The binder covers a surface made of helices and loops on a helix-turn-helix domain-containing protein from Nocardioides. Its second and third helices lie against nonpolar patches bordered by charged side chains, while the loop after its first helix reaches across to neighboring target loops. Every structure and every effect on binding described here is computed by a predictive model, and none is measured.

Target sequence: MPADSFDPDVKEAARARLRARAEETRRKASPELTARQVAGLLGCPVSRVIDWAGSEALYAFASEEGLRFPEWQFPDGQRVPYLDLVLPSFGAATRHPYTVEGFLADVPHEELDDLTAVQWLIRGGHPEPVVQLAMSVARGF

Starting binder sequence: SDDVVAKRFKFYPINDDLDDDDLLIILSMNFYKLKQELKRAKKRGDDEKVKEIEKKLKDEKKFLKLVIRLIREDREN

At the outset, binder F9, F11 and Y12 rest around target residues A60 to E64. Binder helix 2 runs past target T99, G102 and V107, and helix 3 covers target A14 and L18. Each mutant is made from, and compared with, the working design, meaning the best so far.

The first mutant, K33V+Q36R, ranks far lower than the starting design. Both original helix 2 residues touch target V107, and binder Q36 also hydrogen bonds to target E111 and the backbone of E110. The model cannot place the mutant reliably, so there are no new contacts to interpret, and neither substitution can be blamed alone.

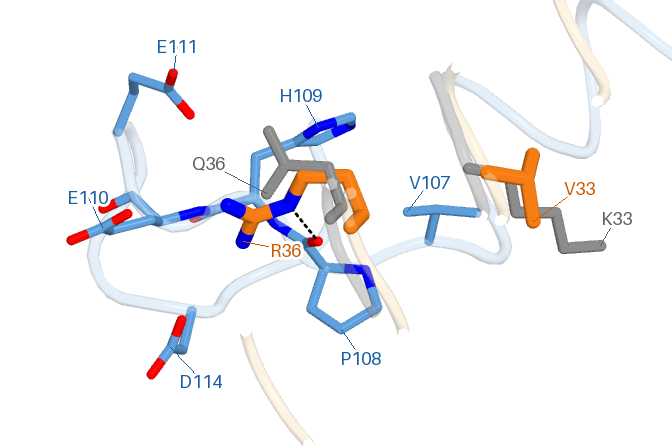
K33V+Q36R near target V107, E110 and E111, with old side chains in gray, new ones in orange and target residues in blue. Here and below, any dashes link polar atoms that lie close in one sampled model; the text follows the consensus of the predictions, so the two can differ.

N30Y+Q36R leaves the ranking essentially unchanged. Binder Y30 leans on target R21, which N30 only grazes. Binder R36 keeps the contact with target V107 and forms a salt bridge with E111, while binder K39 loses its own bridge to that glutamate. Arginine can thus be accommodated at position 36, which casts suspicion on K33V in the previous pair without proving it responsible.

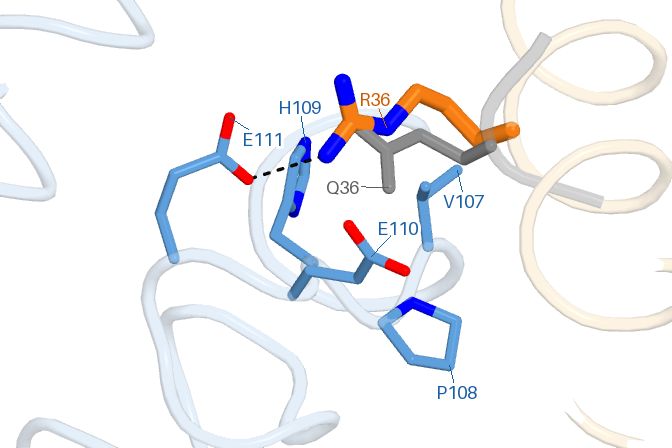
Q36R beside target V107, H109 and E111.

V5T ranks level with the working design. In helix 1, binder V5 has no stable contact, whereas threonine touches target A62 and L67. The added contact appears too peripheral to matter.

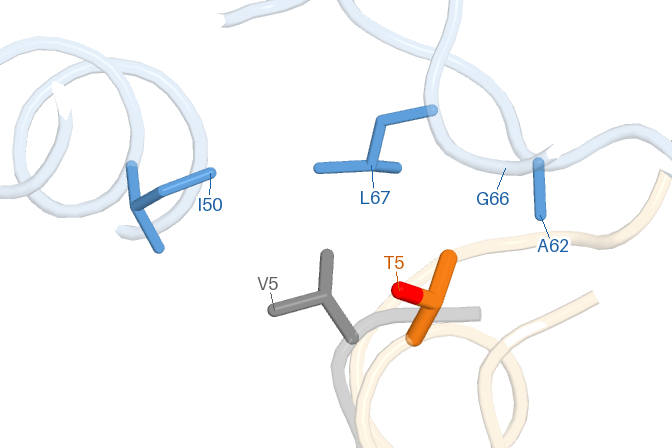
V5T with target I50, A62 and L67.

No clear change in predicted binding follows from K10G+N30S. Binder G10 gives up the lysine's contact with target R95 and makes a backbone hydrogen bond with target A62, while binder D19 and D22 form salt bridges with R95. Binder S30, like the asparagine, only brushes target R21. The gains and losses may cancel.

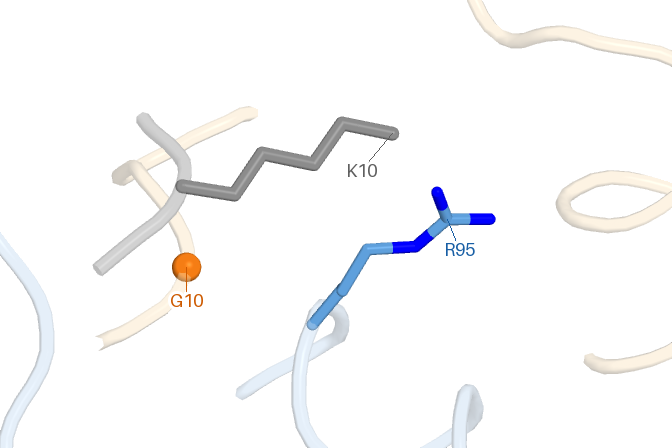
K10G next to target R95.

V5K also ranks about the same. The long lysine reaches target I50, where valine makes no lasting contact. With a nonpolar, a polar and a charged side chain all faring alike, binder position 5 seems to contribute little.

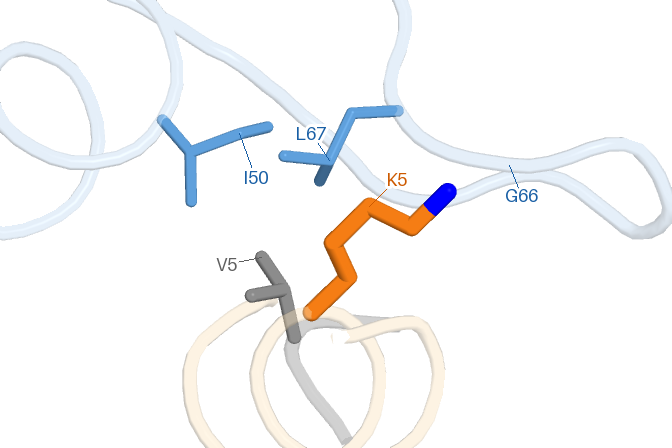
V5K near target I50, G66 and L67.

With D16A, the ranking holds steady. The aspartate in the binder's loop has no consistent partner, and the alanine hydrogen bonds to target R26 through its backbone. That bond needs no particular side chain, and the carboxylate appears dispensable in this design.

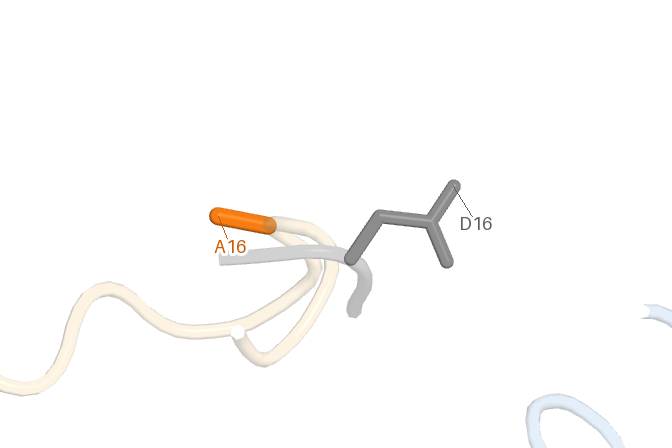
D16A, with the old binder laid onto the new pose and no target residue close enough to be drawn.

N15D is predicted to leave binding much as it is. Binder N15 makes no persistent contact here, while the aspartate lies against target R26 and forms a salt bridge. The charges are complementary, but an exposed ion pair competes with water, which may explain why it brings no advantage.

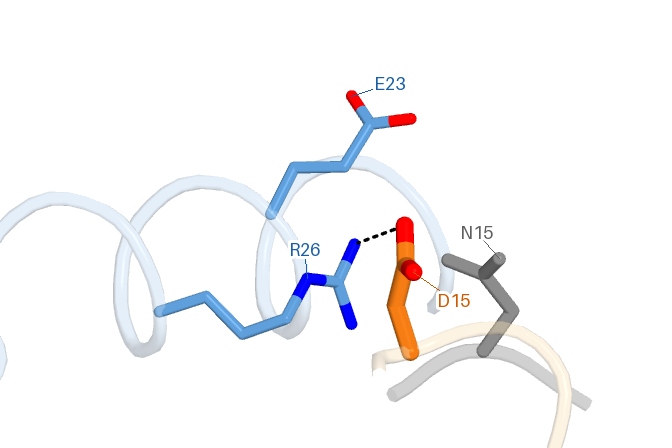
N15D alongside target E23 and R26.

F63Y is predicted to strengthen binding and becomes the working design. In helix 3, the tyrosine keeps the phenylalanine's contacts with target L18 and R21 but loses that with R17. Its hydroxyl may suit a spot where a leucine meets charged residues, although no hydrogen bond to it is seen. Farther away, binder Y12 and the backbone of P13 gain hydrogen bonds to target R26, and binder Q36 and K39 lose some contacts with target E110 and E111. The benefit may therefore come from a shift in how the whole binder sits.

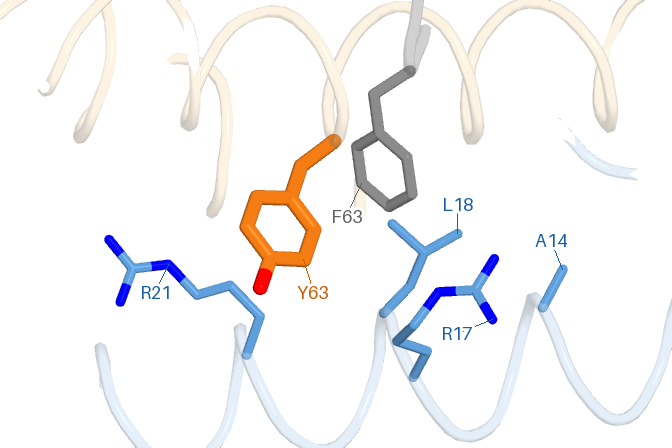
F63Y among target A14, R17, L18 and R21.

On this new background, E60S ranks lower. The helix 3 glutamate forms a salt bridge with target R21, and the short, neutral serine makes no regular contact. Binder D59 takes up a bridge to R21, but binder M29 and K33 stop packing against target Y98. The neighboring acid seems an incomplete replacement for E60.

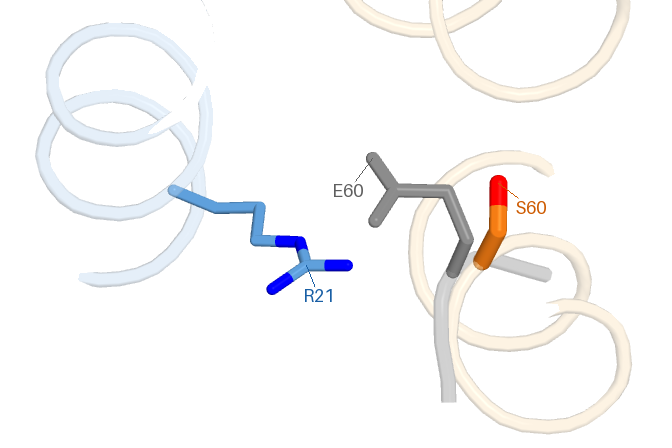
E60S opposite target R21.

The pair F11L+K33Y makes no appreciable difference to the ranking. Binder L11 touches target A62, as F11 does in the working design. Binder Y33 exchanges the lysine's hydrogen bond to target Y98 and salt bridge with D106 for hydrogen bonds to the target backbone at T99 and F103, and still covers G102 and V107. A long side chain with a polar tip may be what suits position 33, which would fit the poor result of the valine-containing pair.

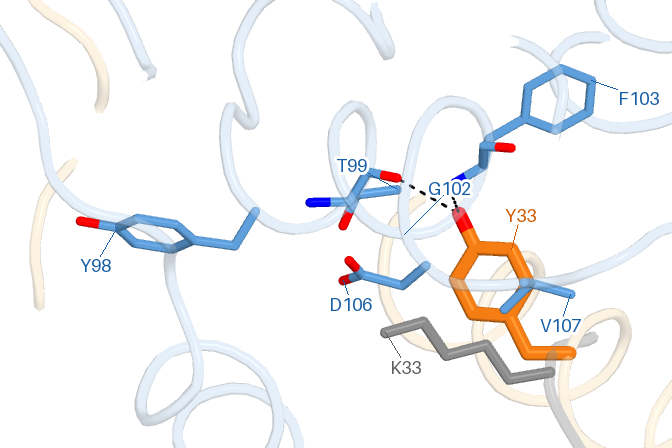
K33Y with target Y98, T99, G102, F103, D106 and V107.

R8W+L18I is predicted to weaken binding. Binder R8 only skims target G54, and the tryptophan does little more at target A53. Binder I18 retains the leucine's contact with target R26 and its backbone hydrogen bond to R19. Binder M29 loses touch with target Y98, but the local contacts neither explain the drop nor single out a substitution.

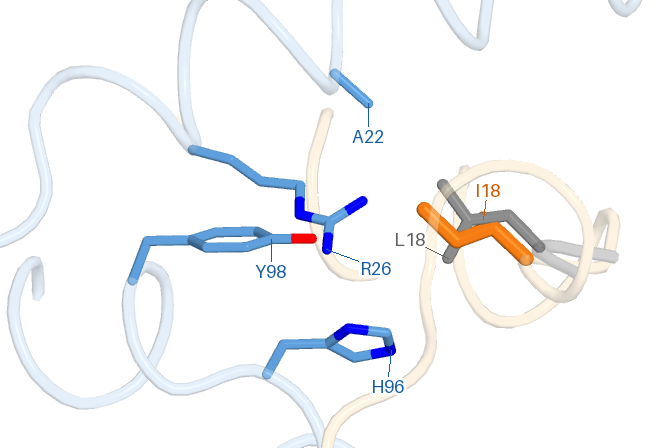
Binder L18I near target A22, R26 and Y98.

A large fall in rank accompanies N15R. In the working design, binder N15 rests against target E23, whereas the arginine finds no stable partner. Binder Y12 also loses its packing and hydrogen bond with target R26. A positive charge near target R19 and R26 plausibly disturbs the loop, consistent with the earlier tolerance of aspartate at this position.

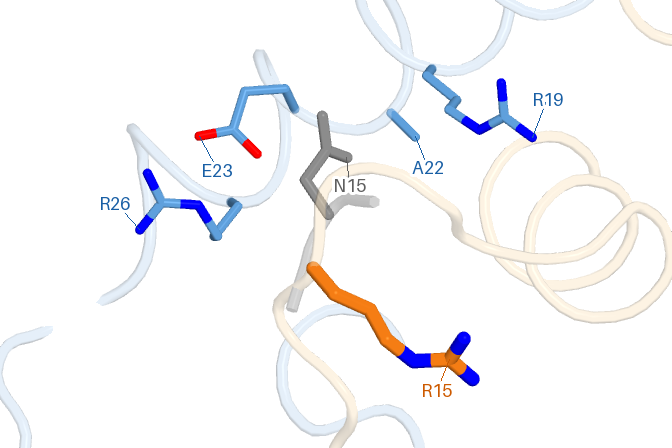
N15R in the vicinity of target R19, E23 and R26.

Y32H ranks below the working design. The helix 2 histidine keeps the tyrosine's hydrogen bond to target H109 and its packing with H109 and V137, and adds F103. Meanwhile binder I25 loses contact with target T99, and binder I26 with target T25. The smaller, more polar ring may fill this largely nonpolar patch less well, though its own contacts show no loss.

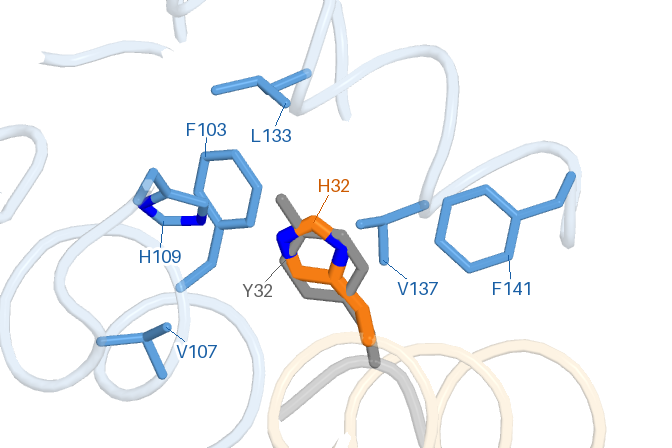
Y32H beside target F103, H109 and V137.

I25H+K43R ranks higher and is carried forward, together with F63Y, as the working design. Binder I25 packs against target A92, A93, H96, T99 and F141. The histidine keeps the packing with H96 and F141 and hydrogen bonds to H96 and T99, satisfying polar groups as isoleucine cannot. At the other end of helix 2, binder R43 preserves the lysine's salt bridges with target E110 and D114 and also lies against E110. Either substitution could account for the gain, since neither is tested alone.

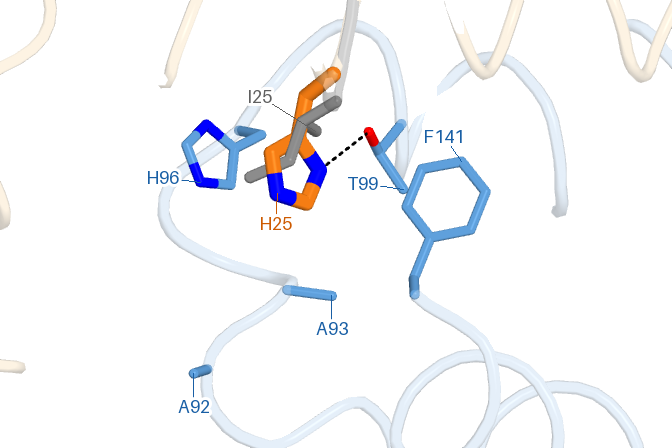
I25H among target A92, A93, H96, T99 and F141.

Predicted binding weakens with N30Y+K56A. Binder N30 now hydrogen bonds to target T25 and Y98, and tyrosine trades these bonds for packing on target R21. Binder position 56 has no steady contact with either side chain. The lost bonds are a plausible cause and would fit the earlier neutral pairs containing N30Y or N30S, made when N30 lacked them. An effect of K56A cannot be excluded.

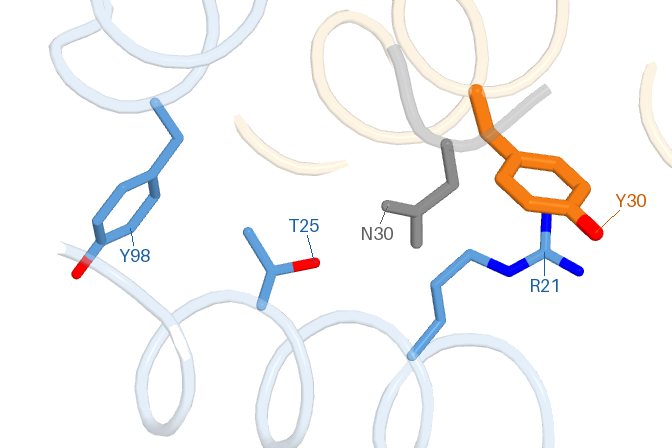
N30Y with target R21, T25 and Y98.

L18F ranks on a par with the working design. The binder's phenylalanine retains the backbone hydrogen bond to target R19 and the contact with R26, and extends to A22, E23 and Y98. Elsewhere, binder H25 loses its hydrogen bond to target T99. The site evidently has room for a ring, but the wider contact yields no net gain.

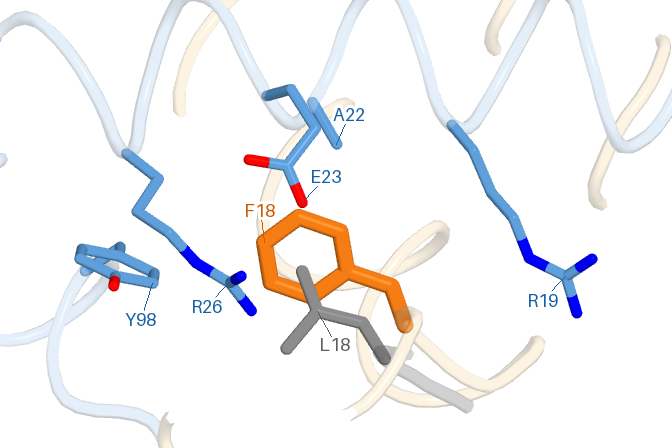
Binder L18F against target R19, A22, E23, R26 and Y98.

I14A+S28A has no distinct effect on rank. Binder I14 packs against target F61, S63, E65 and R68 and makes backbone hydrogen bonds to R26 and E64, while alanine only grazes R26. Binder A28 loses the serine's contact with target F141. New contacts, including binder F11 with target A62 and binder Y12 with target Y98, may compensate, so even a well-connected side chain need not be essential.

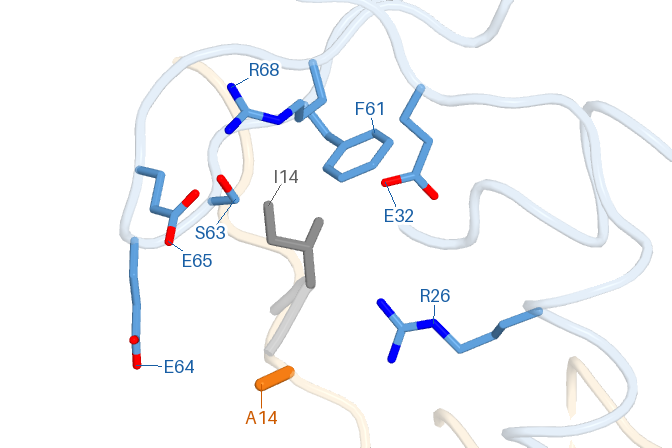
I14A near target R26, F61, S63, E64, E65 and R68.

The mutant P13D+L18F ranks lower. Binder P13 makes a backbone hydrogen bond to target R26, whereas the aspartate lacks it and sits close to the like-charged target E64. Binder I14 also loses its hold on target F61, S63 and E64. Binder F18 makes much the same contacts as when introduced alone, which was neutral, so P13D is the likely cause, perhaps through repulsion and a more flexible loop.

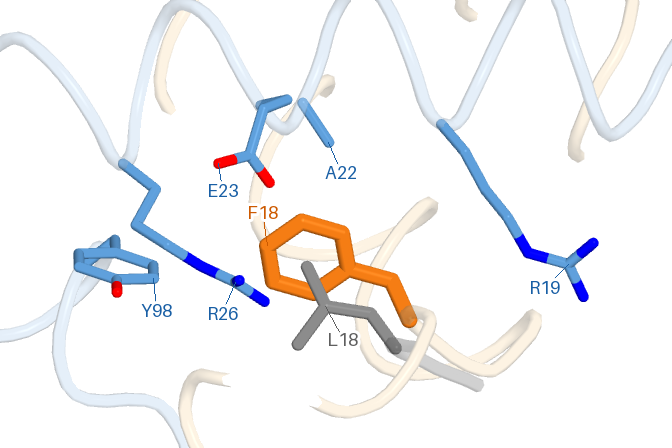
Binder L18F with target R19, A22, R26 and Y98.

F11I is predicted to weaken binding. The binder's phenylalanine lies on target S63 and E64, while isoleucine touches A62 instead. Binder K10 loses its backbone hydrogen bond with target A62, and binder F9 its contact with target A53. Since leucine was tolerated here alongside K33Y, a ring may not be required, and isoleucine's branching next to the backbone may be what unsettles the loop.

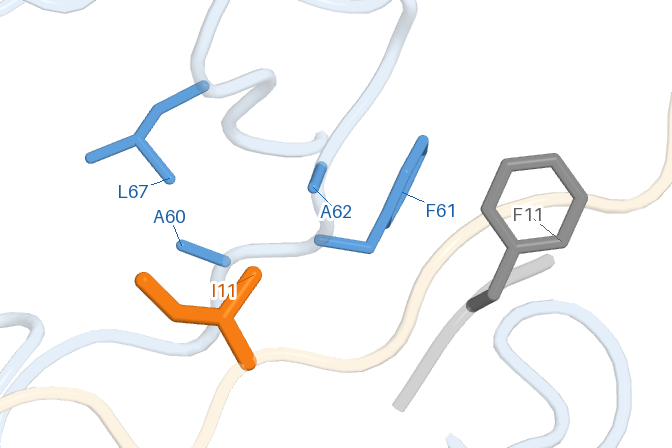
F11I near target A60, F61, A62 and L67, with the old binder laid onto the new pose.

The best design overall is I25H+K43R+F63Y. It ranks far higher than the starting design, and its interface is predicted with confidence.

Final binder sequence: SDDVVAKRFKFYPINDDLDDDDLLHILSMNFYKLKQELKRAKRRGDDEKVKEIEKKLKDEKKYLKLVIRLIREDREN

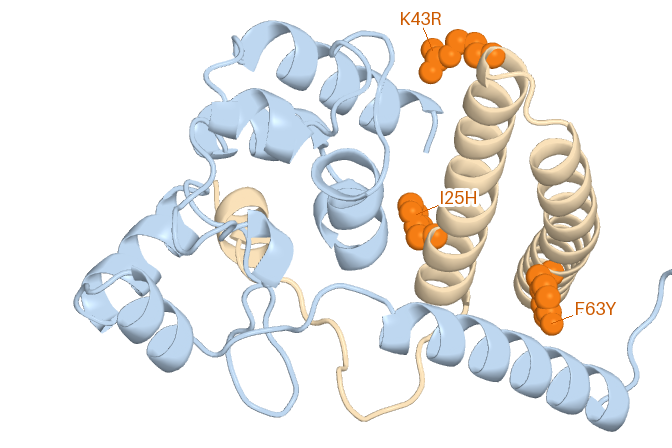
The whole final complex, with the target in pale blue, the binder in pale orange and side chains that differ from the start as orange spheres.

The predictions favor a binder that combines nonpolar packing with well-matched polar groups. On binder helix 3, tyrosine is preferred to phenylalanine at position 63, over target L18 and R21, and glutamate to serine at position 60, facing R21. Binder L66, V67 and L70 cover the adjoining surface and D74 pairs with target K11 and R15, although these positions are not varied.

On binder helix 2, the favored combination is H25, bonding to target H96 and T99, with R43 at target E110 and D114. Binder M29, also not varied, packs around target Y98 to F103, supported by hydrogen bonds from N30. Position 32 does better with tyrosine than histidine, and position 33 appears to suit a long, polar-tipped side chain.

In the binder's loop, the models favor keeping F11 and P13, with a neutral or acidic residue at position 15, so that the backbone can bond to target R26, A62 and E64. They argue against arginine at 15, isoleucine at 11 and probably an acid at 13, and suggest caution with valine at 33 or with replacing N30 once it is hydrogen bonded. Extra contacts at binder positions 5 and 18 bring no predicted benefit on their own.